The target was mouse FYVE, RhoGEF and PH domain-containing protein 5 (Fgd5).

Target sequence: RALVIAQELLSSEKAYVQMLQHLSLDFHGAVLRALENVEQEGREPLAQEELRQGLRELPAICDLHQGILESLEQRLGDCGEGQPQVADIFLAREQEFEHHAAHILQFDRYLGLLAESCLLSPRLATTVREFEQSSQGGGQSMKHRMLRVVQRLFQYQVLLTDYLNNLCPDSAEYDNTQSALTLISKVTDRANES

Starting nanobody, numbered sequentially: QLQLVETGGGLVKPGGSLRLSCVVSGFTFSRYWMAWVRQAPGKELEWVSSISSGGSYTYYEDSVKGRFTISTDNAKNTLYLQMSSLKPEDTAVYYCARESIYDKTLDEYFDHWGQGTQVTVSS

Co-folded model of the target and the binder:
Amino acid sequence: RALVIAQELLSSEKAYVQMLQHLSLDFHGAVLRALENVEQEGREPLAQEELRQGLRELPAICDLHQGILESLEQRLGDCGEGQPQVADIFLAREQEFEHHAAHILQFDRYLGLLAESCLLSPRLATTVREFEQSSQGGGQSMKHRMLRVVQRLFQYQVLLTDYLNNLCPDSAEYDNTQSALTLISKVTDRANES
Amino acid sequence: QLQLVETGGGLVKPGGSLRLSCVVSGFTFSRYWMAWVRQAPGKELEWVSSISSGGSYTYYEDSVKGRFTISTDNAKNTLYLQMSSLKPEDTAVYYCARESIYDKTLDEYFDHWGQGTQVTVSS
Repeated sequence: RALVIAQELLSSEKAYVQMLQHLSLDFHGAVLRALENVEQEGREPLAQEELRQGLRELPAICDLHQGILESLEQRLGDCGEGQPQVADIFLAREQEFEHHAAHILQFDRYLGLLAESCLLSPRLATTVREFEQSSQGGGQSMKHRMLRVVQRLFQYQVLLTDYLNNLCPDSAEYDNTQSALTLISKVTDRANES
Repeated sequence: QLQLVETGGGLVKPGGSLRLSCVVSGFTFSRYWMAWVRQAPGKELEWVSSISSGGSYTYYEDSVKGRFTISTDNAKNTLYLQMSSLKPEDTAVYYCARESIYDKTLDEYFDHWGQGTQVTVSS
């Protein structure tokens, strides 16, 4: 049973990385170029710099999760039945995870700043609308798609809790999974305080 | 058995208000993100609002922000959408949905749906 949940962690991480790649390679670049044009026209709101900084973290967040995905693929590719060991993947990246997770949890704020900027810039609004209408967008609004970035931390909590409940309490993987859940909860609790 | 049941739809004049309810059973409501999604006649599904597990974070599509309020009552396992300042373009079937935690593709954002409740905004 624990192996099945570990496989769901892997498959959902694949989907998350695909979404992050789409956002970091296509959307992020187009928006930053549009923001530079607004700067050159002398209509830069104070919030634009904060939005720019938030968007610049997206490629690094994508790289972090690509590393998590690669590690999951190795562990579950090498794992025989009944031998999953995945919790240390999160623990090995504790500092990176805490740093980038803080930015992930602020994506709803960044989406609000983007909407305000779109009211001030028809070029930016056009860029966002064109991205939302692309086949890569899947018909969902840009805002809801970006919320999946935030939701992943809460999804880890559900997945790792279910995983823990299917491990032997005497095992090292049980202890490591408890530690990983503590790490994830620490990050999500800080978001509630901001 | 997992169920989501919407109520509260109806006919309302522009500028009016409605409150939609979604009673949930078969899972621990407070562990999951929940959403309202709507579909106007002949249109694609449109995400309206989401609320985080535990209820601390709420999110809205830009066209409804400031007019709609998503909330939960965990004791009653009920999701709400308070709609005010309704416009004819808000006419749609409104669905209660649970946000997926096992995304395998970009089009699997919601894993469980209610049957919907009709909202019609018309003179």

All structures and binding changes here were computed predictions, not measurements.

## Variant 1

The CDR3 mutations K104R, D107S and E108P left computed binding about the same. Either side chain at 104 only grazed target S11 and A15, and positions 107 and 108 never held a contact. Binder Y102 gained packing on target Q155, while binder E99 and D103 lost their salt bridges to target R148. The starting design remained the current lead.

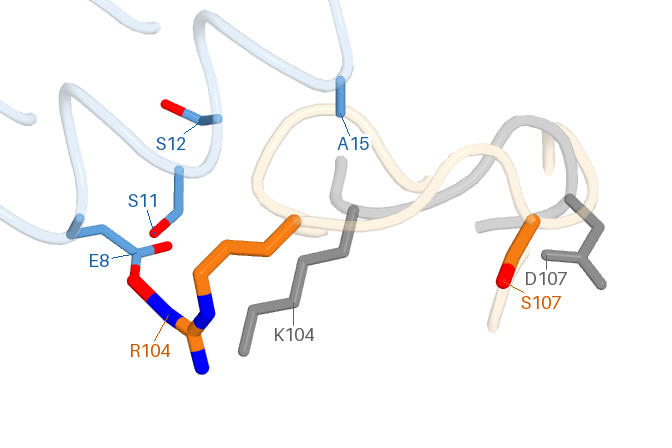
K104R and D107S, with old side chains gray, new ones orange, and target E8, S11, S12 and A15 blue. Each close-up shows one of several predicted models, with close polar atoms joined by dashes; some don't hold up in repeat predictions, and the text doesn't count them.

## Variant 2

With W33F in CDR1 and K104R, the modelled interface probably deteriorated. Tryptophan had covered target V150, Q151 and F154, whereas the smaller phenylalanine missed V150. Position 104 stayed marginal, so reduced hydrophobic coverage was a plausible cause. Neither mutation was kept.

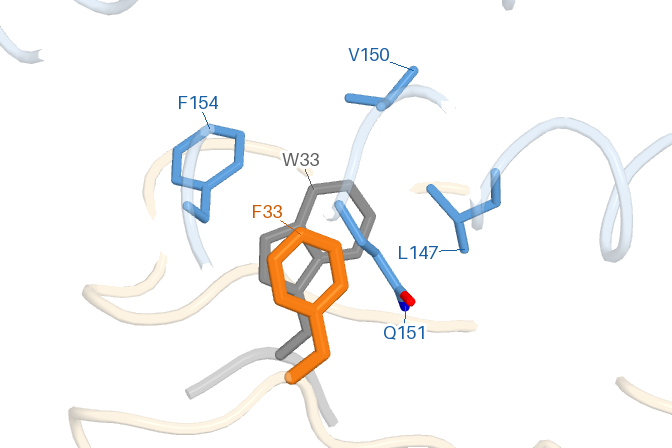
W33F with target L147, V150, Q151 and F154.

## Variant 3

Pairing Y102F with K104R in CDR3 gave a variant predicted to bind better, and it became the current lead. The ring at 102 lay against target L159 with or without its hydroxyl, and R104 made no lasting contact. These contacts did not explain the gain.

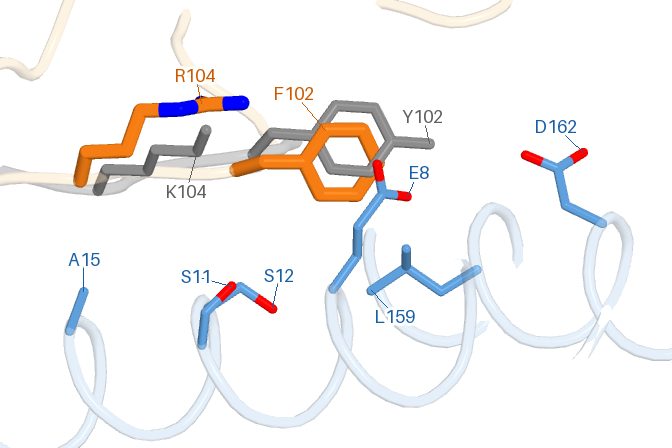
Y102F and K104R with target S11, A15 and L159.

## Variant 4

Computed binding went down with F102Y and T105P in CDR3, and both were dropped. Y102 added target E8 to its L159 contact, while position 105 stayed unengaged. The pose shifted, costing binder E99 its hydrogen bond to target H144 and binder L106 its packing on target M19. Proline's restricted backbone may have reshaped the loop.

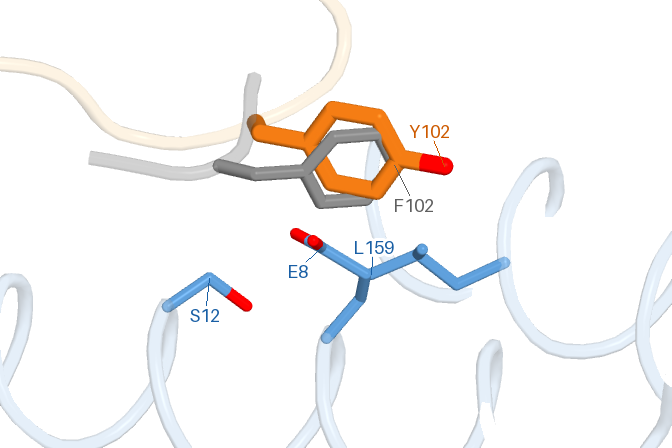
F102Y with target E8, S12 and L159.

## Variant 5

S100G and F102Y, both in CDR3, made little predicted difference, so the current lead stood. Glycine preserved the hydrogen bond to target Q155, which needed only backbone. Residue 102 left target L159 and merely brushed target S12, but binder I101 picked up L159, perhaps compensating.

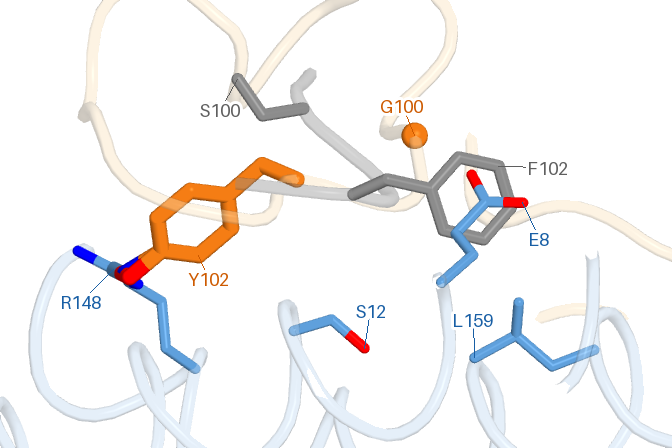
S100G and F102Y with target S12, R148 and L159.

## Variant 6

A variant carrying S50T in CDR2 and F102Y was expected to be a slightly weaker binder and was set aside. Serine had skimmed target H144, whereas threonine, with its extra methyl, rested on target L147. Residue 102 kept target L159. Binder framework E61 lost its hydrogen bond to target S141, which may have outweighed the new packing.

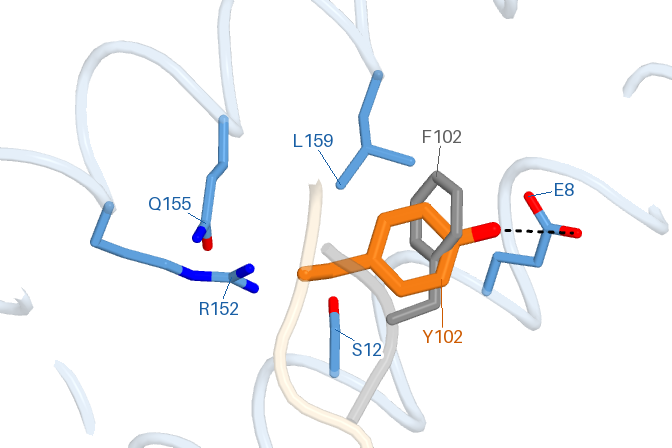
F102Y with target R152, Q155 and L159.

## Variant 7

I101F alone, in CDR3, improved the modelled interface. Isoleucine had contacted only target Q155, while phenylalanine also reached V158 and L159. The larger ring probably buried more of this helix's nonpolar surface. I101F joined Y102F and K104R in the current lead.

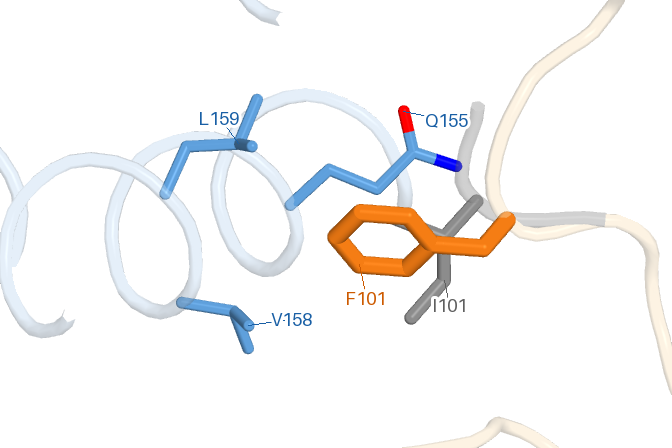
I101F with target Q155, V158 and L159.

## Variant 8

Y57H in CDR2, with the reversions F101I and F102Y, left the nanobody about as likely to bind, by the model. Y57 had packed against target F154 and N192 and hydrogen-bonded to D189; histidine only grazed target A191 and N192. Residue 101 lost target L159. New contacts, including binder W33 on target L147, may have offset these losses. The current lead was retained.

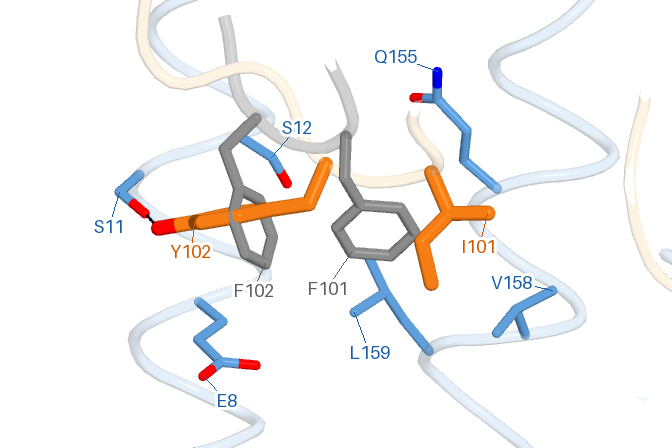
F101I and F102Y with target E8, S12, V158 and L159.

## Variant 9

Combining S53Y in CDR2 with F101I and F102Y gave a variant predicted to bind worse, which was discarded. Serine had lightly touched target F154, but the bulkier tyrosine found no stable partner. Residue 101 again lost target L159, and binder S52 came off target F154, suggesting that the CDR2 fit was disturbed.

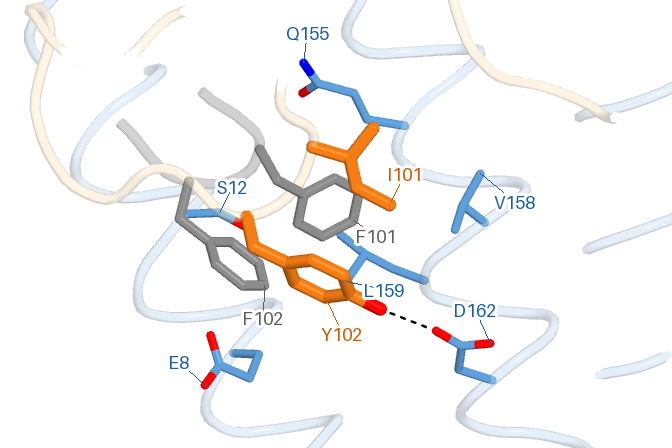
F101I and F102Y with target E8, Q155, V158 and L159.

## Variant 10

S52N in CDR2, again with F101I and F102Y, probably lowered computed binding and was not kept. Residue 52 still met target F154, and residue 101 kept its partners. Any cost may have arisen elsewhere: binder W47 left target L147, and binder Y57 and Y59 lost hydrogen bonds to target D189 and N192, respectively.

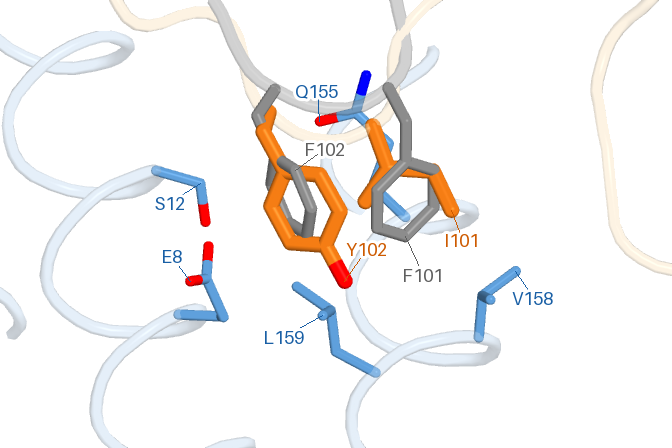
F101I and F102Y with target S12, Q155, V158 and L159.

## Variant 11

The CDR3 mutations F101V, R104K and L106W were expected to yield a stronger binder, and all entered the current lead. Leucine at 106 had contacted only target Q18, whereas tryptophan spread across A15, Q18, M19 and H22. Binder F102 also gained target A15. V101 scarcely reached target Q155, and position 104 remained free. The broad indole's packing plausibly outweighed the loss at 101, although no mutation was tested separately.

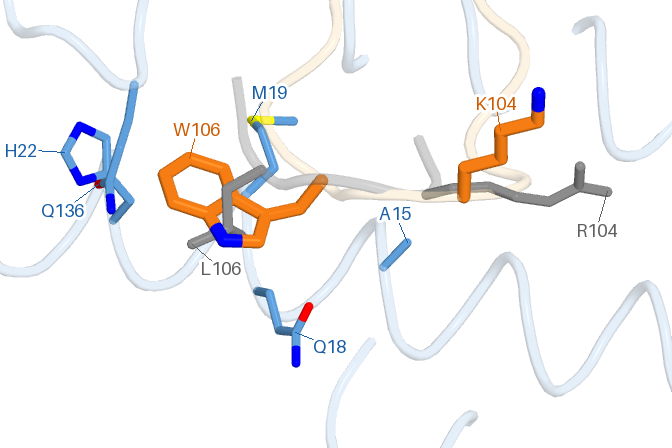
L106W and R104K with target A15, Q18, M19 and H22.

## Variant 12

After K104R and W106E, predicted binding was essentially unchanged, and the current lead stayed. Glutamate gave up most of the tryptophan's coverage but still lay against target M19 and hydrogen-bonded to its backbone. R104 brushed target A15, and binder E44 gained a hydrogen bond to target Q133. Polar contacts may therefore have substituted for aromatic packing.

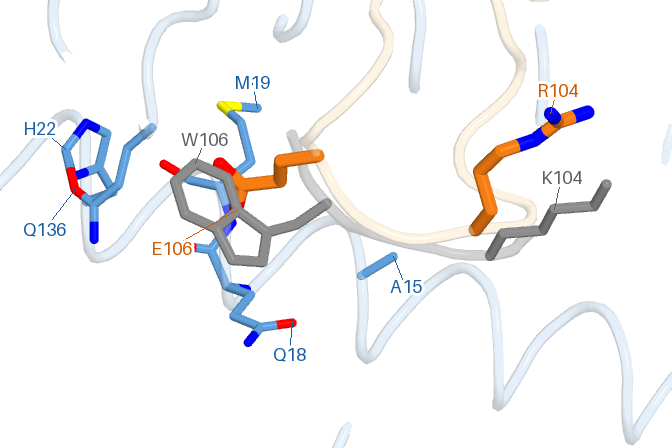
W106E and K104R with target A15, Q18, M19 and H22.

## Variant 13

D103M in CDR3 made the nanobody less likely to bind, by the model, and was rejected. Aspartate had held no steady contact in the current lead, and methionine made only glancing ones, including with target A15, R148 and Q155. Despite gains in CDR1, binder W47, S52 and Y59 lost contacts with target L147, F154 and N192, respectively. Aspartate may have supported the loop's shape or complemented the charge of target R148.

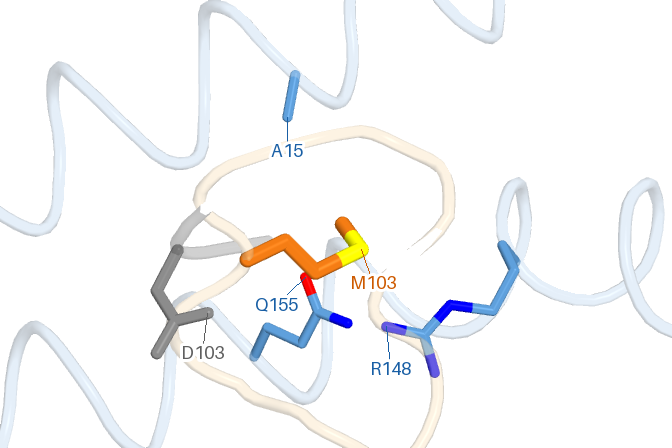
D103M with target A15, R148 and Q155.

## Variant 14

With Y57N in CDR2, computed binding held roughly steady, and the mutation was not adopted. The ring's packing on target F154 and N192 gave way to an amide hydrogen bond with N192, apparently an even trade.

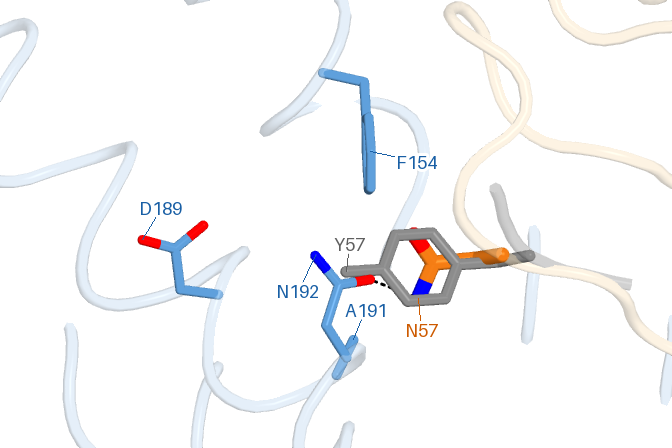
Y57N with target F154, D189, A191 and N192.

## Final design

The best design was variant 11, which differed from the start by I101V, Y102F and L106W. It was predicted to bind far better than the starting nanobody, with a confidently modelled interface.

Final sequence: QLQLVETGGGLVKPGGSLRLSCVVSGFTFSRYWMAWVRQAPGKELEWVSSISSGGSYTYYEDSVKGRFTISTDNAKNTLYLQMSSLKPEDTAVYYCARESVFDKTWDEYFDHWGQGTQVTVSS

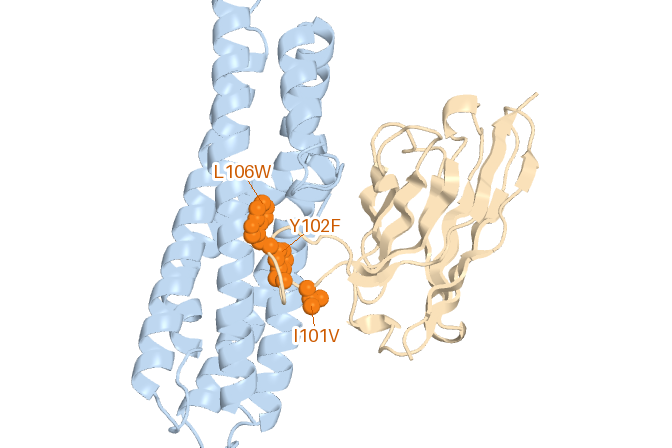
The final complex, with the target pale blue, the binder pale orange and side chains that differ from the start as orange spheres.

## What the predictions favored

The predictions favored aromatic coverage of the target's helices. Binder W33, W47 and Y59 covered target residues between K143 and F154, while binder Y109 and F110 met target Q140 and H144. Binder F102 bridged the helices bearing target S12 and R148, and binder W106 lay over target A15, Q18, M19 and H22. Salt bridges joined binder R31 to target D162 and binder D62 to target K143.

The favored binder choices were tryptophan at 33, small serines at 50, 52 and 53, phenylalanine at 102 and aspartate at 103, though only the last was tested alone. Phenylalanine beat isoleucine at 101, yet valine sufficed alongside W106. Positions 57 and 106 tolerated polar replacements that formed hydrogen bonds.

The predictions argued against methionine at 103 and, less directly, proline at 105. No variant restoring tyrosine at 102 improved on its lead. Extra local contacts were a poor guide when established ones were lost elsewhere.